# Reading a nanobody interface with an AbiEii/AbiGii toxin

The starting design is a 124-residue nanobody (VHH), modelled with its CDR2 and CDR3 loops against a bacterial nucleotidyl transferase of the AbiEii/AbiGii toxin family.

Starting design: QVQLVESGGGLVQPGGSLRLSCAASGFTLDDYLMGWFRQDPGKEREFVAALKAIFGITAYADSVKGRFTISRDNAKNTLYLQMNNPKPEDTAVYYCARGRRYGNMYRASTYDYWGQGTQVTVSS

Target: MPDGPWQGLFRHALTLIDEIRIHGTANPFWTFGGGTVLMLRYGHRMSKDIDIFVPNPQYLGYVKSRISDAASDITTDYEEHAEFVKLVLPDGEIDFVVSRNLTTPGFDEWTLMDHPMKVETAAEIVAKKMWHRGDRPTARDLFDLSLVIEREPDSLMAAGGVPDSPSRNLSANPGRAPRFPAAALQ

Predicted complex (target, then binder):
């Protein structure tokens, strides 16, 4: 079943990634991640927002509506922050987020809608949720973590070396479970 | 009633090509996760390629990327694996498999129906 607005949002995201390629670097590294990828993997809940992760903050400059005609043609409603750009459309949001892979490997390679791309693994998705929202997970974050524990326990165990940015939360509160890395900027 | 029948295996030279077929009956390919796995004697089945037709998703093991292509023909209800530039390490029994629409496509345990397998031998 095709599925409504995530595909339209994703086509816009690909256009914006082309702005990085055209005006920035010829082969930009990026991954497609977040809850929509987890939905594509497992169908456990509905998700539509598009999360694109990039390693270089300079890439964000190419996708801002104030700077890019292509981005402005898509939407003029956007939020600009030091480590992410959020583009707001009627159907949902596209987030470009500066983040490194937290796990190894942090992605699988798919062809999706005739475009080859790197998509986050389920372990990487939940690791990022724990990294960013470690002390305040949403109900959605907990649902996603529970799914990954059930469906991919070995992958999650292998990812046990995930960098612990909330390690101050863990070391300050040693009885707490690891926090969800938030794709909180999404 | 669900049946998967592989064909097209055999001996192939390095650098040649071979196309495996998997005729499916009892279900429509586009409704399910479809995969190709391979197995050496004494080892577990190894993921080769998968197709989720509903989303247009294909995925490949790193060892076969750029050389193998998964595809299907809906009119024939048949799944294919095009094997270009095979190497001796591609020698194995190849299995066609069907799984639920959602699940970990890389794990053999996701797939609930399997064909009997077809042997591919790449001469050294």
């Amino acid at each position: 079943m095709p599925d409504g607005p995530w595909q339209g949002l994703f086509r816009h995201a690909l256009t914006l990634i082309d702005e990085i390629r055209i005006h920035g670097t010829a082969n930009p590294f990026w991954t497609f991640g977040g809850g929509t990828v987890l939905m594509l993997r497992y169908g456990h809940r509905m998700s539509k927002d598009i999360d694109i992760f990039v390693p270089n903050p300079q890439y964000l400059g190419y996708v801002k509506s104030r700077i890019s005609d292509a981005a402005s043609d898509i939407t003029t409603d956007y939020e600009e922050h030091a480590e992410f750009v959020k583009l707001v459309l009627p159907d949902g949001e596209i987030d470009f987020v500066v983040s490194r892979n937290l796990t190894t490997p942090g992605f699988d390679e798919w062809t999706l809608m005739d475009h080859p791309m790197k998509v986050e693994t389920a372990a990487e998705i939940v690791a990022k949720k724990m990294w960013h929202r470690g002390d305040r997970p949403t109900a959605r974050d907990l649902f996603d973590l529970s799914l990954v524990i059930e469906r991919e326990p070995d992958s999650l165990m292998a990812a046990g070396g995930v960098p612990d940015s909330p390690s101050r939360n863990l070391s300050a509160n040693p009885g707490r479970a690891p926090r969800f890395p938030a794709a909180a900027l999404q | 009633q669900v049946q998967l029948v592989e064909s097209g295996g055999g001996l192939v030279q390095p650098g040649g090509s071979l196309r495996l077929s998997c005729a499916a009956s009892g279900f429509t390919l586009d409704d399910y996760l479809m995969g190709w796995f391979r197995q050496d004697p004494g080892k577990e089945r190894e993921f080769v390629a998968a197709l989720k037709a509903i989303f247009g998703i294909t995925a490949y093991a790193d060892s076969v990327k750029g050389r193998f292509t998964i595809s299907r023909d809906n009119a024939k209800n048949t799944l294919y694996l095009q094997m270009n530039n095979p190497k001796p390490e591609d020698t194995a029994v190849y299995y066609c498999a069907r799984g639920r629409r959602y699940g970990n496509m890389y794990r053999a345990s996701t797939y609930d129906y399997w064909g009997q397998g077809t042997q591919v031998t790449v001469s050294s």

Numbering runs sequentially along each chain, without an antibody scheme. CDR2 lies beside target strand D108–L112, while binder K52, F55 and part of CDR3 meet a helix end at target L40–G43. All structures and outcomes here are computed predictions, so real binding may differ. Each mutant is built on and compared with the baseline, the best design so far.

## I57F, Y102N, N104S

Problem: How do I57F, Y102N and N104S fare together?

Solution: They rank far lower. Originally I57 rests on target W110 and L112, while binder Y102 and N104 share target Y42. The mutant cannot be placed reliably, leaving the cause open.

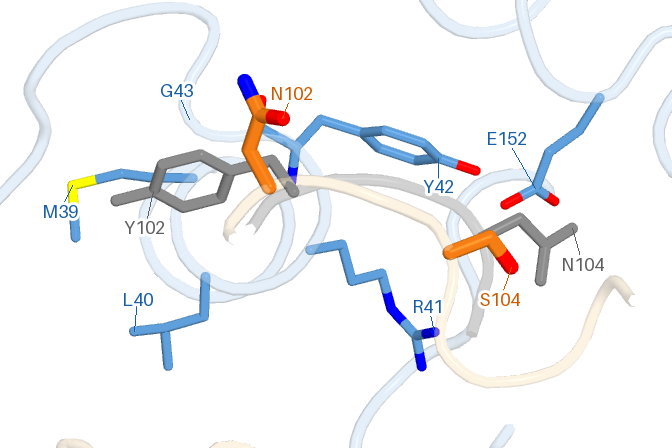
Y102N and N104S, overlaid on the earlier pose near target Y42 and G43, with old side chains gray, new ones orange and target residues blue. In every panel, a dashed line is a polar contact in that particular model; the text goes by what most predictions agree on, which may be fewer bonds.

## G56N, T58Q, R101M

Problem: What follows from G56N, T58Q and R101M?

Solution: A large predicted gain makes this the baseline. Where glycine only grazed the target, N56 packs against target M113, pairs backbones with it and hydrogen-bonds to target D114. Q58 keeps its backbone bond to target T111 and adds packing. M101 merely brushes target R41, which loses its bond to binder G103. Longer pairing along the strand plausibly helps.

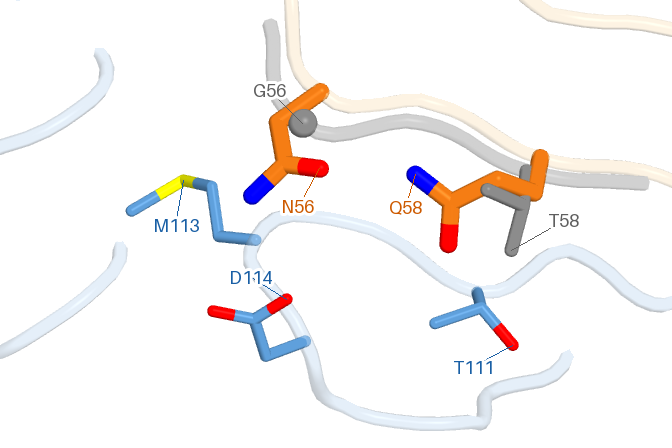
G56N and T58Q beside target T111, M113 and D114.

## F55Q, Y102N, Y106V

Problem: What happens with F55Q, Y102N and Y106V?

Solution: The predicted loss is large. Three rings disappear, from target L40, Y42/G43 and D108/W110 respectively, and no dependable pose remains to separate their effects.

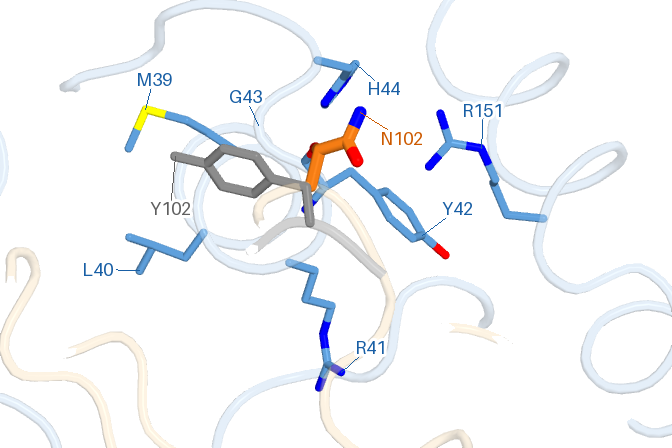
Y102N near target Y42, G43 and R151.

## Y102W

Problem: How does enlarging a ring through Y102W affect the design?

Solution: It ranks higher and is carried forward. Tryptophan keeps tyrosine's packing on target Y42 and G43, adding contact with target R41 and a backbone hydrogen bond to R151. Its broader face may cover the helix end better.

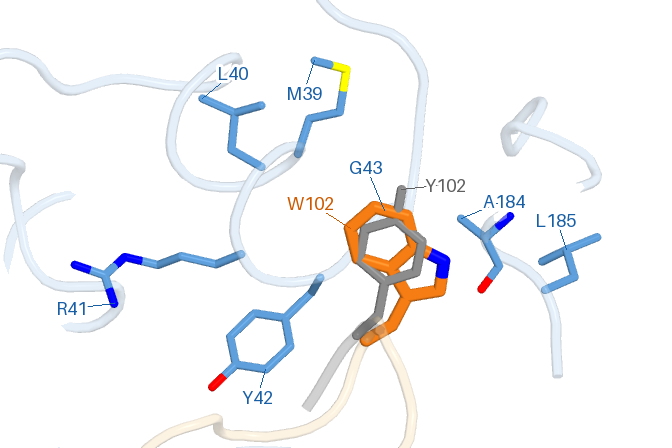
Y102W beside target R41, Y42 and G43.

## Y32F, Y106M

Problem: Where do Y32F and Y106M leave the design?

Solution: It ranks lower. Binder position 32 has no lasting contact either way. M106 gives up tyrosine's packing on target D108 and hydrogen bond to target W110, the likelier cause, although contacts elsewhere shift too.

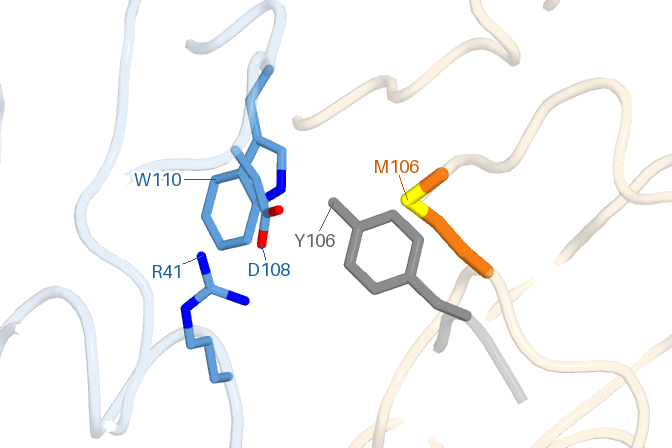
Y106M near target D108 and W110.

## Y106H

Problem: What does Y106H do alone?

Solution: It brings a large predicted loss. Histidine scarcely reaches target D108 and loses the bond to target W110, suggesting that tyrosine's length and hydroxyl matter. The contacts do not explain why the methionine mutant suffers less.

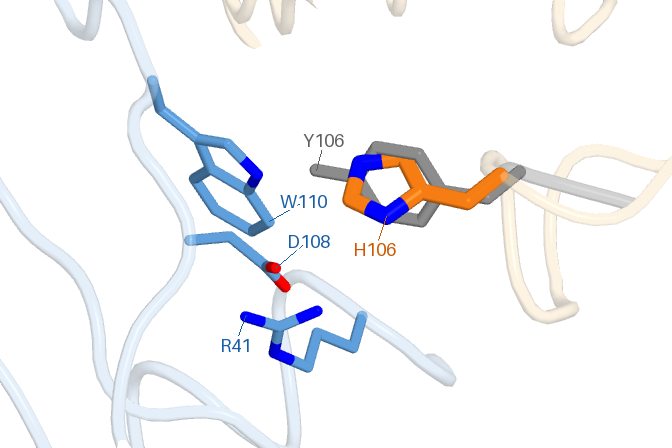
Y106H near target D108 and W110.

## I54K, I57L

Problem: How do I54K and I57L compare with the baseline?

Solution: They give a predicted gain, and both stay. K54 packs against target M1, which isoleucine only skimmed. L57 retains target W110 and L112 but leaves L40. Elsewhere, binder N104 gains packing on target Y42, and binder W102 loses it on target R41. Lysine's reach or leucine's shape could be responsible.

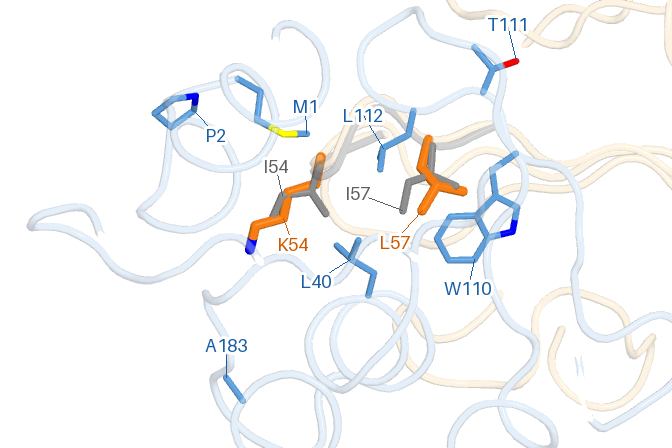
I54K and I57L with target M1, W110 and L112.

## K52N, K54R, Y106S

Problem: What comes of K52N, K54R and Y106S?

Solution: The mutant ranks far lower, with no trustworthy pose. Baseline K52 hydrogen-bonds to the backbone of target L40 and R41, K54 meets target M1, and Y106 spans target D108 and W110. Asparagine and serine may be too short for their roles.

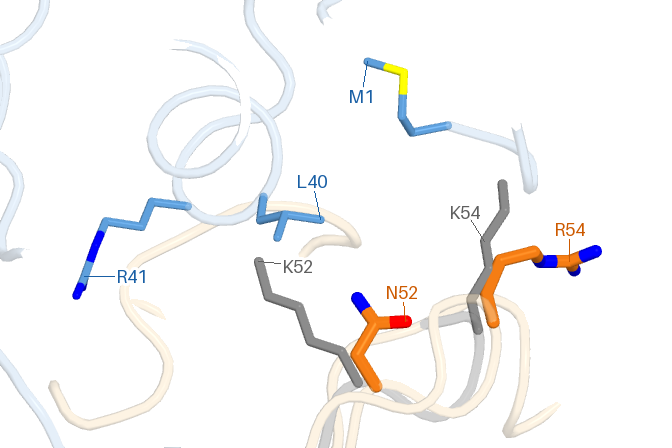
K52N and K54R near target M1, L40 and R41.

## R100D, W102Y

Problem: What is the effect of R100D with W102Y?

Solution: The pair ranks higher and becomes the baseline. Y102 preserves tryptophan's contacts with target Y42, G43 and R151, position 100 has no stable contact before or after, and binder N104 loses its packing on target Y42. These contacts leave the gain unexplained, though the charge reversal might contribute.

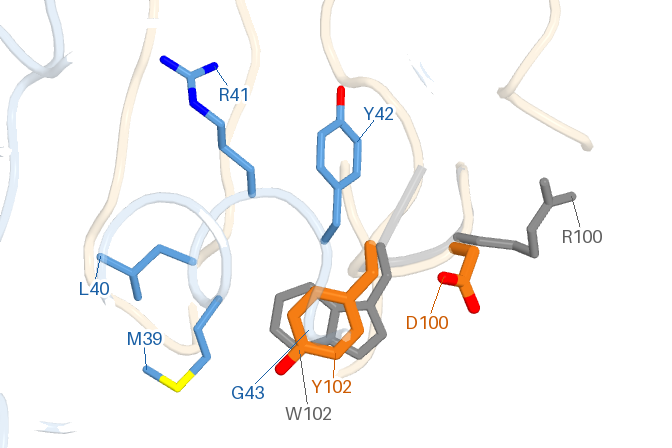
R100D and W102Y with target M39 through G43.

## F55L, L57Y, Y102L

Problem: How does the design respond to F55L, L57Y and Y102L?

Solution: It takes a large predicted loss, and its placement becomes uncertain. Rings vanish from target L40 and Y42, while a bulkier residue replaces the leucine on target W110 and L112. Any of these could spoil the fit.

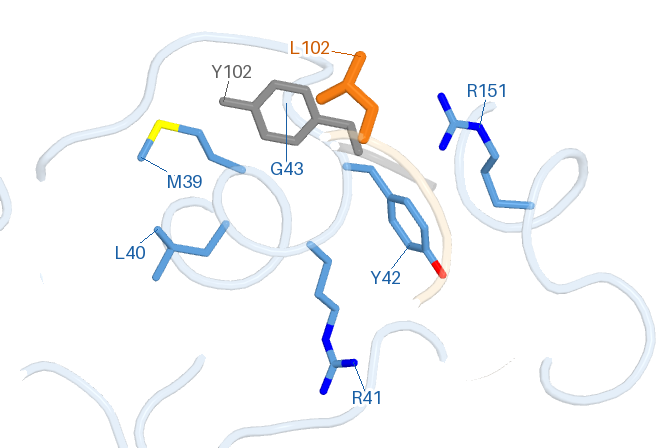
Y102L, overlaid on the earlier pose, near target Y42, G43 and R151.

## N56G

Problem: What does the reversion N56G change?

Solution: The design ranks lower. Glycine keeps the backbone bond to target M113 but loses the packing there and the hydrogen bond to target D114. This single substitution supports a role for asparagine's side chain.

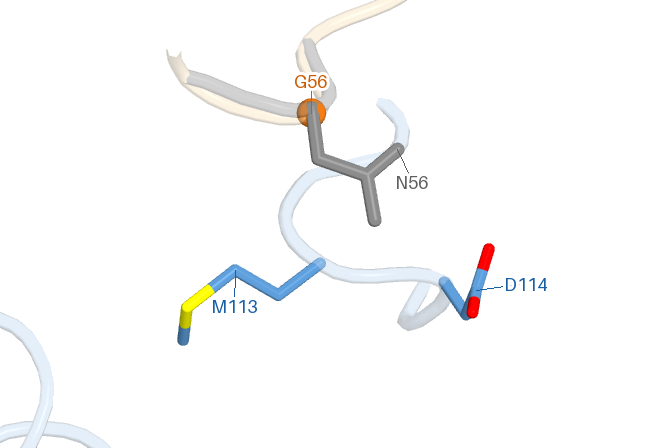
N56G beside target M113 and D114.

## Y102V, G103P

Problem: Where do Y102V and G103P rank?

Solution: Far lower. Valine only grazes target Y42 and R151, where tyrosine made firm contacts, and binder K65 stops packing on target E109. Proline, like glycine, hardly touches target R41, but may constrain the loop.

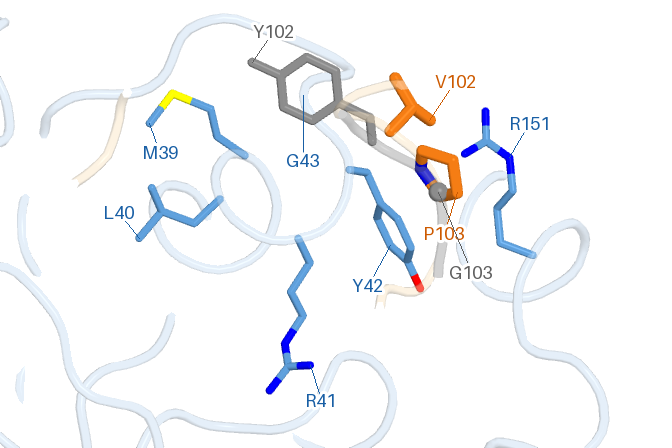
Y102V and G103P near target R41, Y42 and R151.

## F55M, N104V

Problem: What results from F55M and N104V?

Solution: A large predicted loss follows. Methionine merely brushes target L40, where phenylalanine packed. V104 trades a hydrogen bond to target Y42 for packing on target E152. Binder Y106 leaves target D108 and W110 for E152 and S155, suggesting a rearranged CDR3.

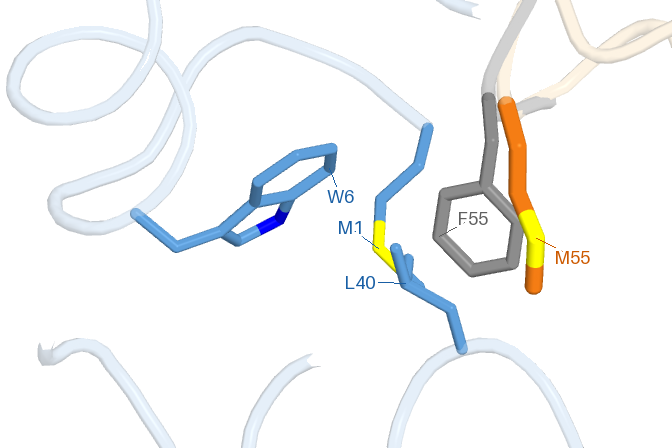
F55M among target M1, W6 and L40.

## K52Y, N56R

Problem: How do K52Y and N56R perform?

Solution: They rank far lower, without a reliable pose. The bulkier side chains may disrupt both hydrogen-bonding sites: K52's at target L40 and R41, and N56's at target M113 and D114.

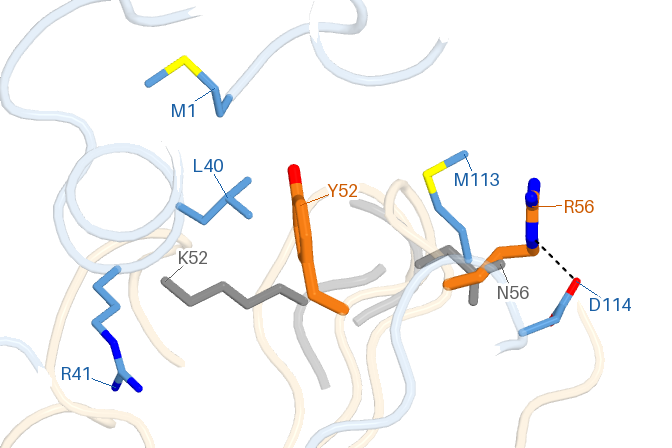
K52Y and N56R with target L40, R41, M113 and D114.

## K52R

Problem: What does K52R, which keeps the charge, do?

Solution: It produces a predicted loss. Arginine still bonds to the backbone of target L40 and R41. Binder Y102 gains packing on both and G103 bonds to target R41, but Y102's bond to target R151 disappears. The larger group may nudge CDR3.

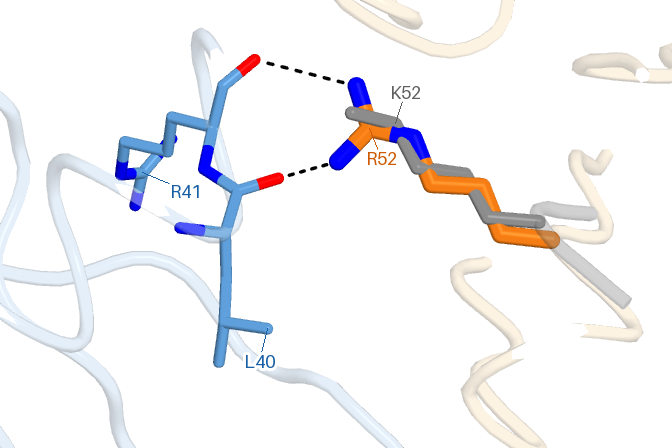
K52R beside target L40 and R41.

## L57I, Q58T, N104D

Problem: What happens with L57I, Q58T and N104D?

Solution: The mutant ranks far lower. I57 keeps leucine's contacts, but T58 loses packing on target T111, as does N56 on target M113. D104 gives up the bond to target Y42 and sits near target E152, where like charges probably repel. No single cause is isolated.

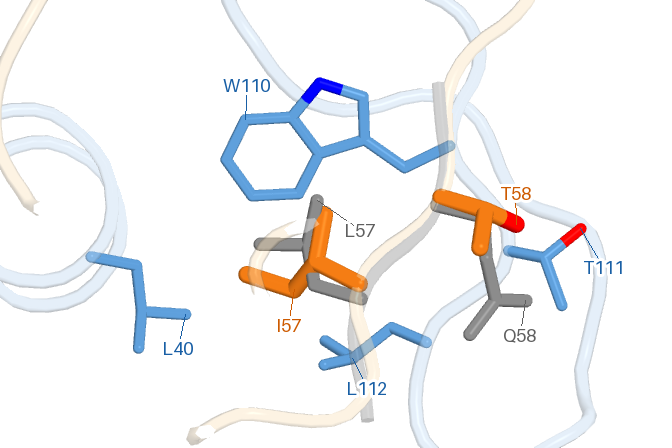
L57I and Q58T beside target W110, T111 and L112.

## The best design: I54K, G56N, I57L, T58Q, R100D, R101M

The baseline reached through R100D and W102Y ranks far higher than the start and has a confidently predicted interface.

Final design: QVQLVESGGGLVQPGGSLRLSCAASGFTLDDYLMGWFRQDPGKEREFVAALKAKFNLQAYADSVKGRFTISRDNAKNTLYLQMNNPKPEDTAVYYCARGDMYGNMYRASTYDYWGQGTQVTVSS

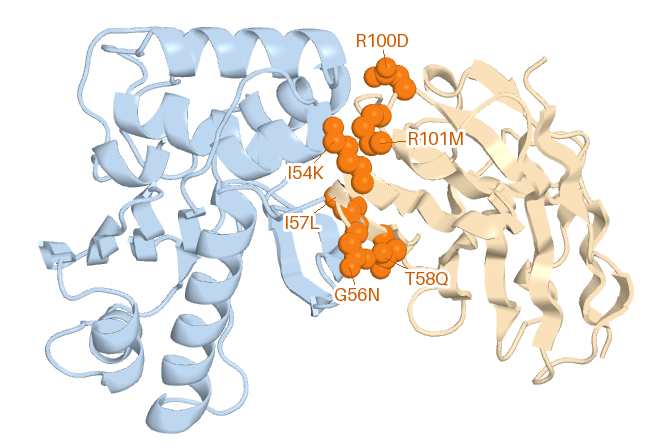
The final complex, with the target pale blue, the binder pale orange and side chains that differ from the start as orange spheres.

## What this target wants

Along the target strand, the predictions favor backbone pairing from binder positions 56 and 58, with asparagine at 56 reaching target D114. The best design also places Q58 on target T111, aliphatic L57 and M105 on target W110, and K65 in a salt bridge with target E109, though none is tested alone. Tyrosine is preferred at 106, against target D108 and W110.

At the helix end, they favor lysine at 52 for backbone hydrogen bonds and a large aromatic at 102. Combined mutants also point to phenylalanine at 55 on target L40 and neutral asparagine at 104 on target Y42. They disfavor smaller residues at 102 or 106, replacing K52, and probably negative charge near target E152.